Q: Which surface of the target does this nanobody cover? The target is bacterial large ribosomal subunit protein bL21.

Target sequence: MFAVIKTGGKQYRVATNDVITVEKLEAAAGESVTFPVLLLSGETTLVGAPLVEGASVTAEVVEQTRGEKVIAFKKRRRQNSRRKRGHRQDLTVVRITEIATA

Starting nanobody: EVQVVESGGGLVQPGGSLRLSCAASGFTSDIISDRIAWYRQAPGNQHERVAIINDDGNTYYPDSVKGRFTISRDNAKNTGYLQMNSLKSEDTAVYYCARLIQRRGRGYYTMYWGQGTQVTVSS

Folding the sequences together gives this model.
């Protein structure tokens, strides 16, 4: 069985015990969060409109981390050059602990 | 910070009933959703969600407890309840209340747990 969840503007297909990295969540390591569910697929498939009501995906925060350095380009109208700026994207690593069906 | 306290657990014979309570405090004005869920964990098993009630009052149960357990809420007291009827030995577990809190601007719920309350169904 798997579910599709949405967080940080992205969708993830997840199963129990999957580890995924998502946009930063305001939670400490060891804390749990719950994501709304767009789709459940098991013996039957439930498609949300937009959500599968009563369903939830619970994840435990493994760590807060930063992704690879993202080079941001800034183009100025009076300068014909690109300026490189590095910053790291705040990310959260979570483990899927439960997919609860309605 | 949101705090959650469960109560109402105990020892009961098969066929008996218990009512669990889930009081919450520490709500802030940026909270836009508070869903109440009950989970249980028996020795050797993973956590199982046994009931959830949404802000609008809609409820959902797995087949293992459907018809025997009833979740309700009193929003004036920030308290949820789980009425457990026709209890079986298989219902023996630590029961945890979770408050699923969505704050303005977030697309996910933060879970706040209580410490758990023991329910023992013994023949």
């Amino acid at each position: 069985m798997f579910a599709v969840i949405k967080t940080g503007g992205k969708q993830y297909r997840v199963a129990t015990n999957d580890v995924i990295t998502v946009e930063k969540l305001e939670a400490a390591a060891g804390e749990s969060v719950t994501f709304p569910v767009l789709l459940l697929s098991g013996e039957t498939t439930l498609v949300g409109a937009p959500l599968v009501e009563g369903a939830s995906v619970t994840a435990e925060v493994v760590e807060q981390t930063r992704g690879e350095k993202v080079i941001a380009f800034k183009k100025r109208r009076r300068q014909n050059s690109r300026r490189k700026r590095g910053h790291r994207q705040d990310l959260t690593v979570v483990r899927i602990t439960e997919i609860a069906t309605a | 910070e949101v705090q959650v306290v469960e109560s109402g657990g105990g020892l009961v014979q098969p066929g008996g009933s218990l009512r669990l309570s889930c009081a919450a405090s520490g709500f802030t004005s940026d909270i836009i959703s508070d869903r109440i869920a009950w989970y249980r964990q028996a020795p050797g098993n993973q956590h199982e969600r046994v009931a959830i009630i949404n802000d609008d009052g809609n409820t959902y149960y797995p087949d293992s407890v459907k018809g025997r357990f009833t979740i309700s809420r009193d929003n004036a007291k920030n308290t949820g309840y789980l009425q457990m009827n026709s209890l079986k030995s298989e219902d023996t577990a630590v029961y945890y209340c979770a408050r699923l809190i969505q704050r303005r601007g977030r697309g996910y719920y933060t879970m706040y747990w209580g410490q758990g309350t023991q329910v023992t169904v013994s023949s």

A: It covers the target strand from Ser32 to Phe35, the nearby loop at Leu25 and Glu26, and a patch around Glu53, Gly54 and Ser56. The binder's CDR3 meets the strand and loop, while CDR2 and the framework meet the patch. Numbering is sequential along each chain, not by antibody convention. All structures and binding outcomes here are computed rather than measured.

Q: By your best estimate, does N58D with Y60D strengthen, weaken or preserve binding?

A: Weakens it, by this estimate. In CDR2, Tyr60 rests against target Glu53 and Gly54, while Asn58 has no lasting contact. The variant cannot be placed reliably. Added negative charge near Glu53 may be unfavorable, but the two replacements cannot be judged separately here.

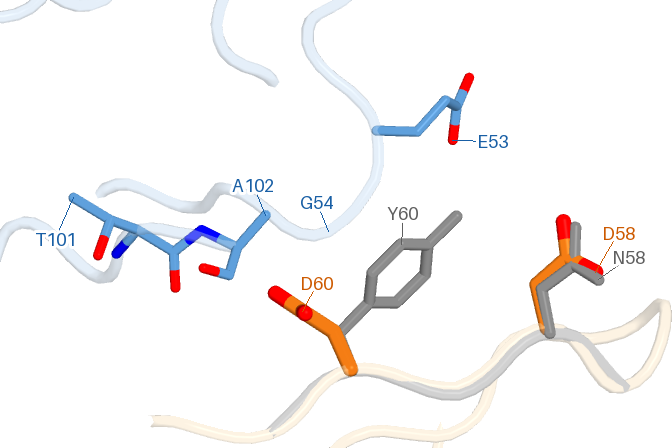
Y60D and N58D laid onto the earlier pose, with old side chains gray, new ones orange, and target Glu53, Gly54, Thr101 and Ala102 blue. Dashes in these pictures mark polar contacts in a single prediction; the text counts only contacts that most of the models share.

Q: How would Y60H with Y108I change the interaction?

A: It would weaken it, the prediction says. Tyr108 in CDR3 nestles against target Leu25, Val33 and Phe35 and hydrogen-bonds to the Glu26 backbone. Both contacting tyrosines change at once and no dependable pose emerges, so either could be responsible.

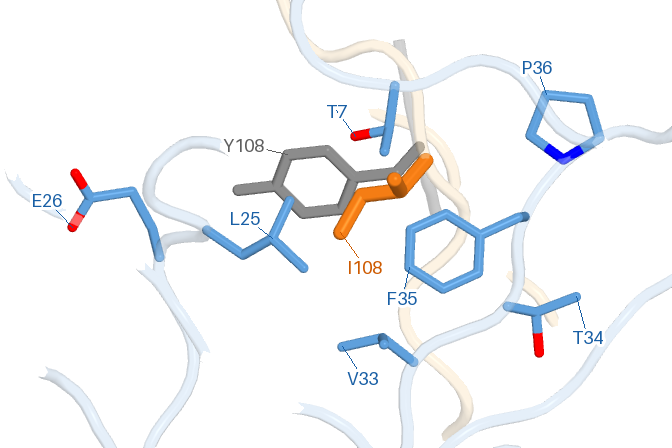
Y108I beside target Leu25, Glu26, Val33 and Phe35.

Q: Could T110H weaken the interaction?

A: Unlikely; it is predicted to strengthen it. Thr110 in CDR3 only grazes the target. Histidine reaches target Ala27 and hydrogen-bonds to Glu31 and the Glu26 backbone, so its larger, polar ring seems to fill unused space. This variant becomes the working design.

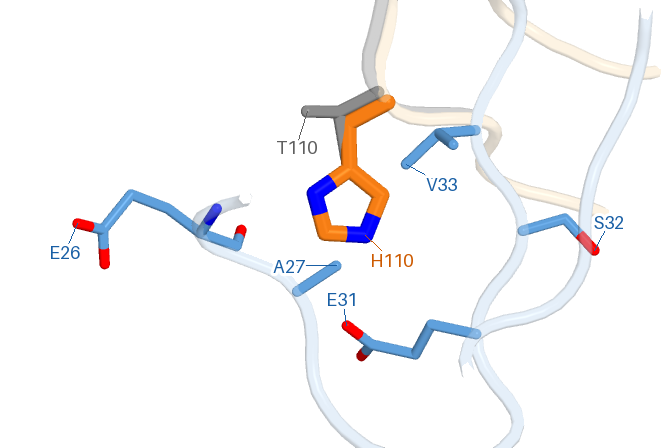
T110H with target Glu26, Ala27 and Glu31.

Q: Does the variant with Y60D and M111R outperform the working design?

A: No, it is predicted to underperform by a wide margin. Binder Tyr60 hydrogen-bonds to target Glu53 in the working design. Met111 in CDR3 pairs backbones with target Ser32 and also touches Val33, Thr34 and Thr58. Charge might disrupt either site, but there is no trustworthy pose to show which.

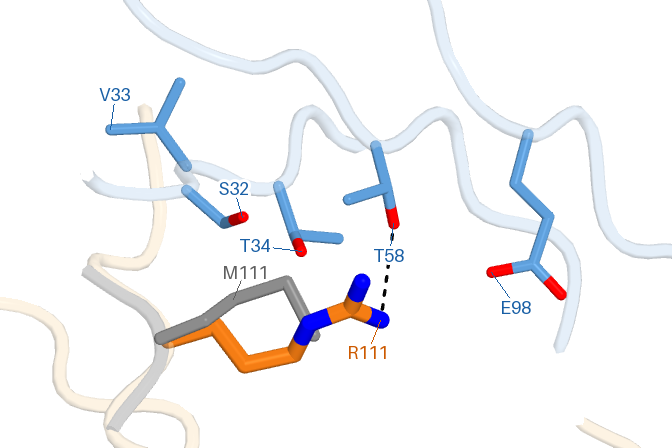
M111R near target Ser32, Val33, Thr34 and Thr58.

Q: Is binding better after L100E, or not?

A: Better, yes, as modelled. Leucine and glutamate at this CDR3 position both lie against target Thr34, and framework Arg49 loses a hydrogen bond to the target's Thr101 backbone, so the contacts do not explain the gain. L100E joins the working design.

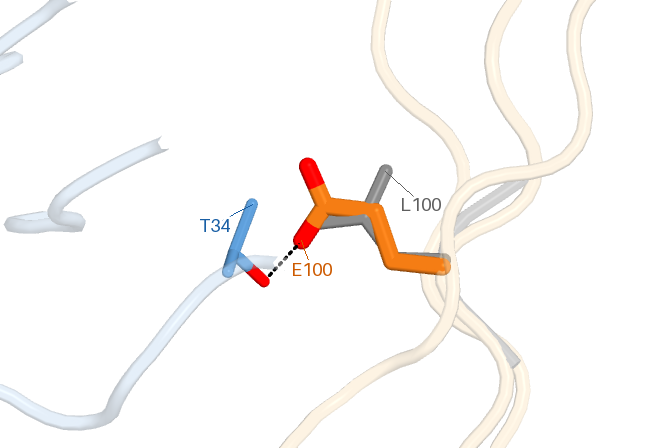
L100E beside target Thr34.

Q: Is binding lost with E100D?

A: Yes, predicted binding declines sharply. Aspartate adds a hydrogen bond to target Thr34, but binder Met111 loses contact with Val33 and Thr34. The charge is unchanged, so perhaps the shorter side chain reaches its partner only by shifting the loop.

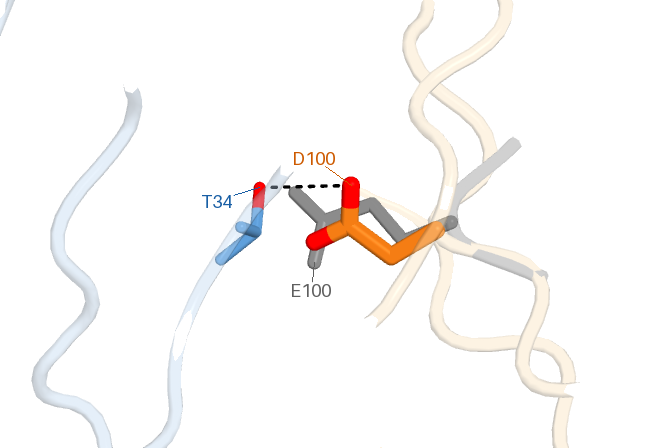
E100D beside target Thr34.

Q: What is your estimate for R106Q with M111T: stronger, weaker or preserved binding?

A: Much stronger, by this estimate. In CDR3, Arg106 leans on target Glu26, which glutamine only brushes. Thr111 keeps the backbone pairing with target Ser32 and trades methionine's broader contact for a hydrogen bond to Thr34. Elsewhere, binder Tyr109 settles against Thr34, Trp113 bonds to Ser32, and Arg49 regains the Thr101 backbone. A small hydroxyl-bearing side chain may let the strands sit closer, though neither replacement is tested alone. Both enter the working design.

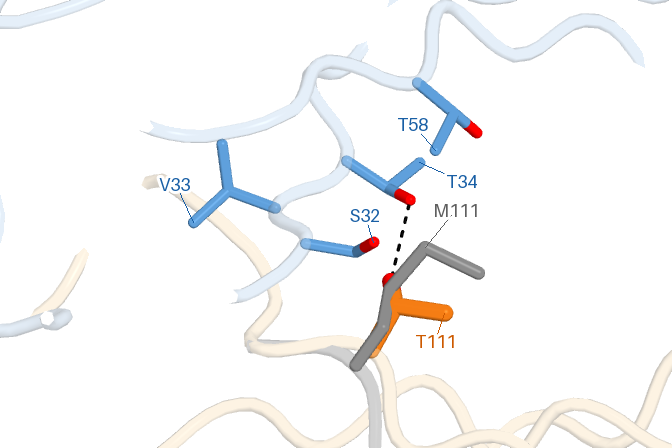
M111T with target Ser32, Val33, Thr34 and Thr58.

Q: How would Y108R change the interaction?

A: It would be expected to weaken it greatly, and the variant has no reliable placement. Target Leu25, Val33 and Phe35 form a hydrophobic patch that plausibly suits tyrosine's ring far better than a charged arginine.

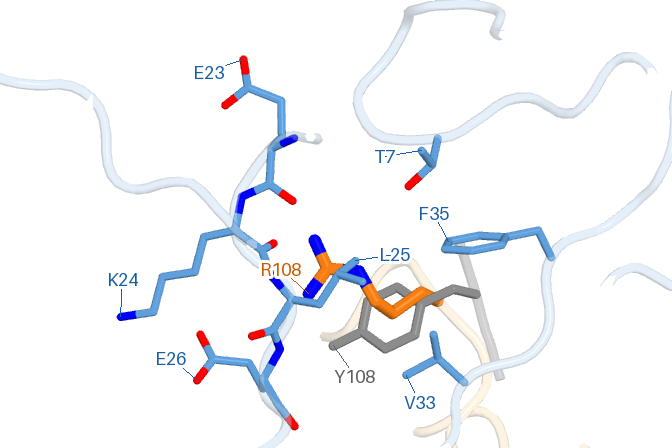
Y108R laid onto the earlier pose, near target Leu25, Glu26, Val33 and Phe35.

Q: Could Y60D alone weaken the interaction?

A: Yes, the prediction is a large weakening. Tyrosine's hydrogen bond to target Glu53 and its contact with Glu53 and Gly54 disappear, and aspartate touches Ala102 instead. It is probably too short to cover that loop, and Glu53 may repel it.

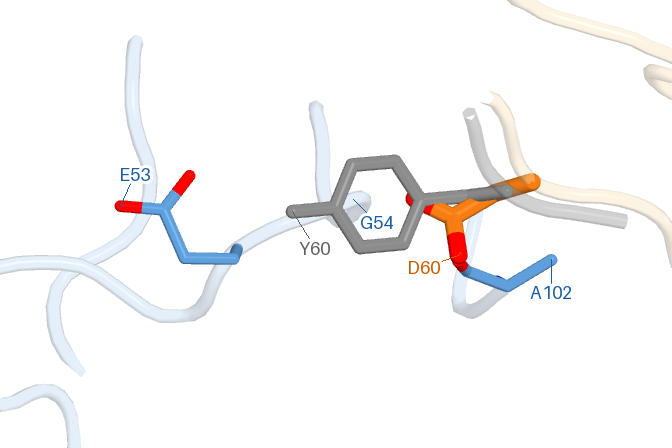
Y60D with target Glu53, Gly54 and Ala102.

Q: Does the variant with T28S and T111Q outperform the working design?

A: No, its computed binding falls far short. Position 28 in CDR1 has no persistent target contact either way. Gln111 keeps the pairing with target Ser32 but lacks the hydrogen bond to Thr34, and binder Trp113 loses its bond to Ser32. That points toward position 111 without isolating it.

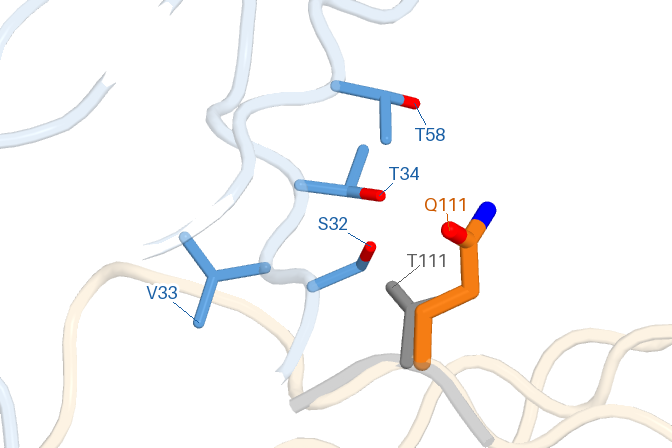
T111Q near target Ser32, Val33, Thr34 and Thr58.

Q: Is binding better after Y109L, or not?

A: Not better; it is predicted to be much worse. Like tyrosine, leucine at this CDR3 position pairs backbones with target Thr34 and lies against it. Binder Arg35 even gains a hydrogen bond to target Ser56, so the contacts leave the drop unexplained.

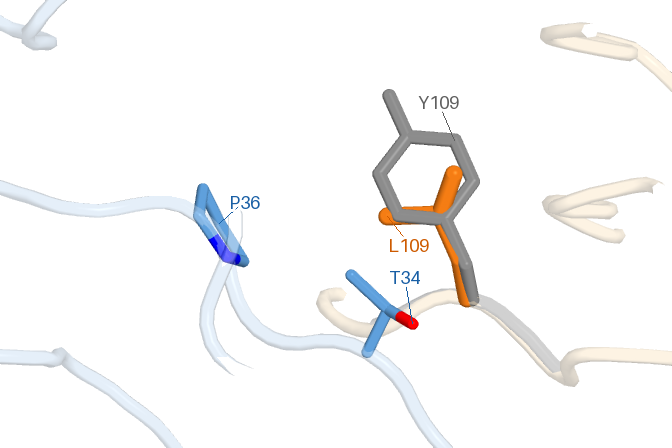
Y109L beside target Thr34 and Pro36.

Q: Is binding lost with E100H and Y108L together?

A: Yes, modelled binding declines steeply, with no credible pose. Leucine is hydrophobic but lacks the ring that Tyr108 sets against target Leu25, Val33 and Phe35, while histidine replaces the acid beside Thr34. Either change could contribute.

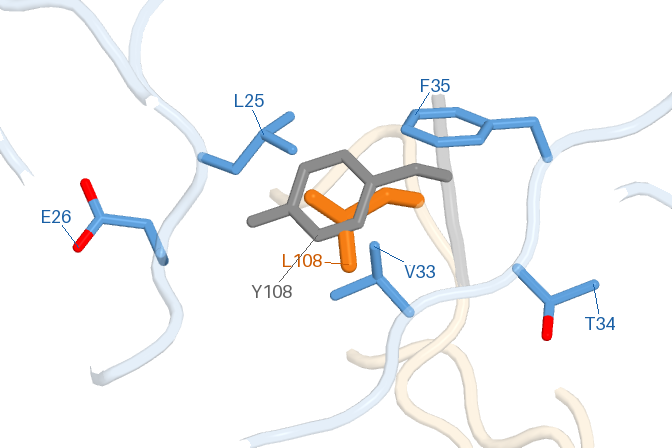
Y108L near target Leu25, Glu26, Val33 and Phe35.

Q: Would you estimate that Y109F strengthens, weakens or preserves binding?

A: Preserves it, by this estimate. Phenylalanine keeps both the backbone bond and the contact with target Thr34, suggesting that the hydroxyl is dispensable. The working design retains Tyr109.

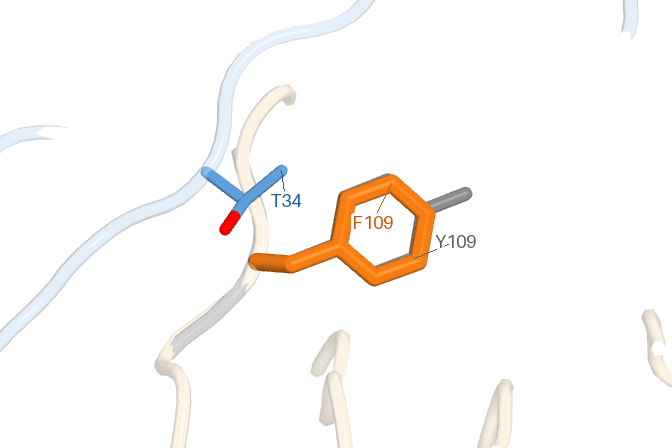
Y109F beside target Thr34.

Q: How would H110T change the interaction?

A: It would weaken it, as modelled. Returning to threonine gives up the contact with target Ala27 and the hydrogen bond to Glu31, leaving only a faint touch on Ser32 and Val33. Histidine appears to remain useful after the neighboring changes.

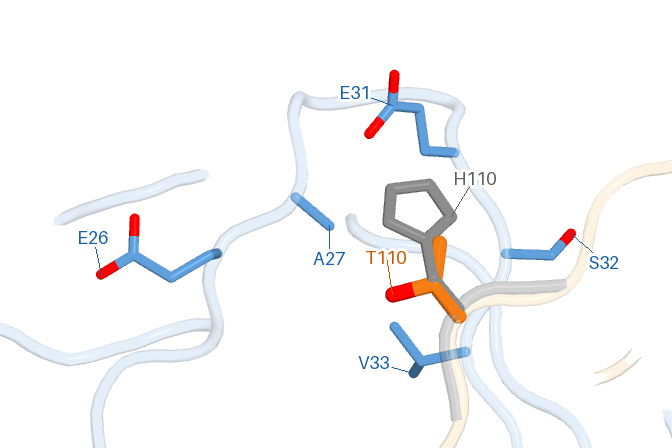
H110T with target Ala27, Glu31, Ser32 and Val33.

Q: Could Y109H weaken the interaction?

A: Yes, it is predicted to. The backbone bond to target Thr34 survives, but the smaller, more polar ring no longer rests against that residue, which may account for the loss.

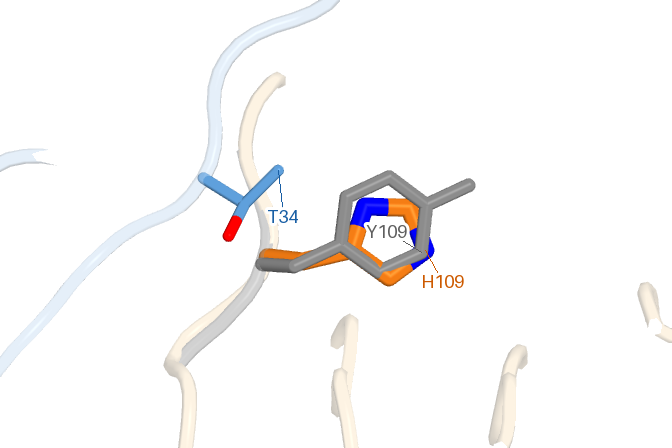
Y109H beside target Thr34.

Q: Does the Y109N variant outperform the working design?

A: No, it underperforms badly in the prediction, although the contacts with target Thr34 remain. Binder His47 loses its hydrogen bond to target Glu98, while binder Arg35, Tyr60 and Glu100 gain contacts with target Ala55, Ala102 and Ser56, respectively. Without the ring, the binder may settle into a less favorable position.

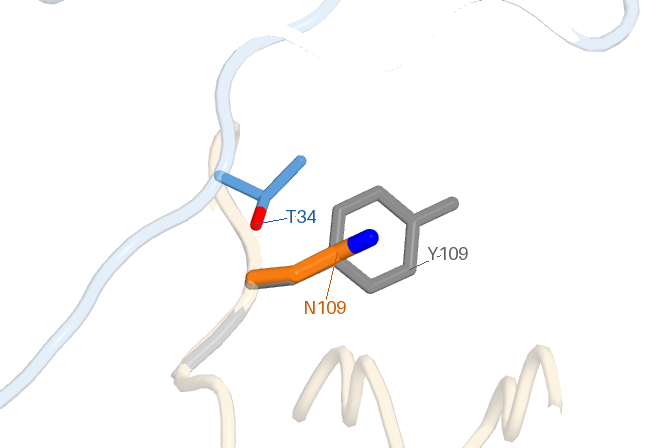
Y109N beside target Thr34.

Q: Is binding better after Y108P, or not?

A: It is computed to be far worse. Proline still touches target Leu25 and Phe35 but loses Val33 and the hydrogen bond to the Glu26 backbone, and it may also distort CDR3. Binder Glu1 no longer sits near the like-charged target Glu31, but that evidently does not compensate.

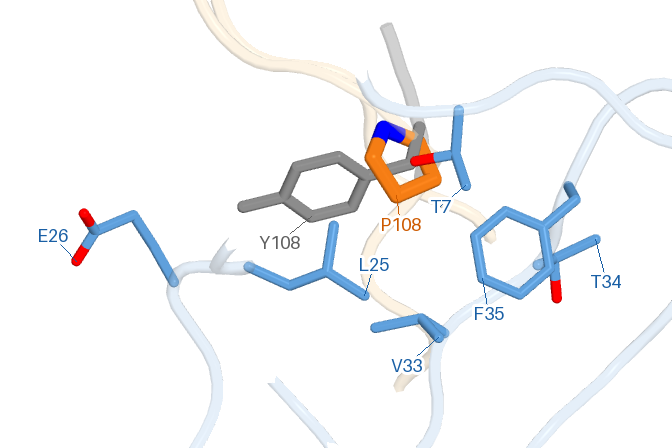
Y108P near target Leu25, Glu26, Val33 and Phe35.

Q: Is binding lost with T111Y?

A: Yes, expected binding declines heavily, and the variant's placement is uncertain. A bulky, rigid ring probably cannot fit where threonine sits against target Ser32 and hydrogen-bonds to Thr34.

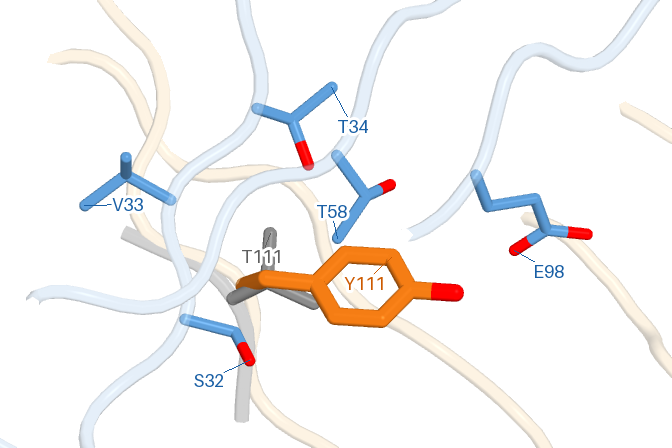
T111Y near target Ser32, Val33, Thr34 and Thr58.

Q: Which design comes out best overall?

A: The one carrying L100E, R106Q, T110H and M111T, all in CDR3. It is predicted to bind far better than the starting nanobody, and its interface is modelled with confidence.

Final sequence: EVQVVESGGGLVQPGGSLRLSCAASGFTSDIISDRIAWYRQAPGNQHERVAIINDDGNTYYPDSVKGRFTISRDNAKNTGYLQMNSLKSEDTAVYYCAREIQRRGQGYYHTYWGQGTQVTVSS

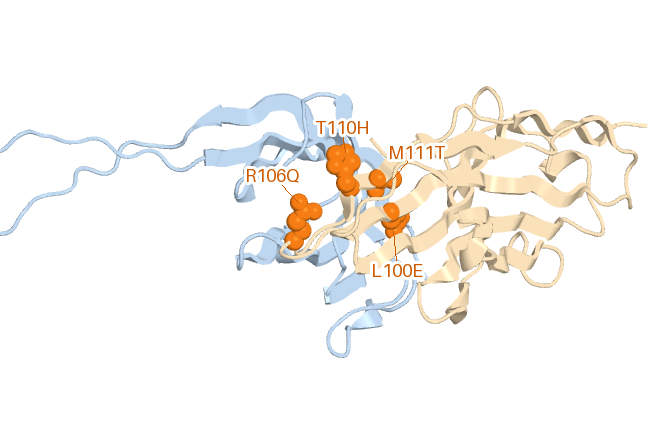
The whole final complex, with the target pale blue, the binder pale orange, and side chains that differ from the start as orange spheres.

Q: What does this target want from a binder?

A: The predictions favor a CDR3 that pairs its backbone with target Ser32 and Thr34, through binder positions 111 and 109. Along it they prefer tyrosine at 108 for the hydrophobic patch, tyrosine or phenylalanine at 109, and histidine at 110 to reach target Ala27 and Glu31. They also favor a compact, hydrogen-bonding threonine at 111, introduced alongside Gln106, and glutamate over leucine or aspartate at 100.

Outside CDR3, binder Tyr60 covers target Glu53 and Gly54. Framework Arg49 hydrogen-bonds to target Gly54, Ser56 and Thr101, while framework Tyr39 and His47 meet target Glu98, though no variant replaces these framework residues.

The predictions argue against aspartate at 60, arginine or proline at 108, giving up the six-membered aromatic ring at 109, and a bulky ring at 111.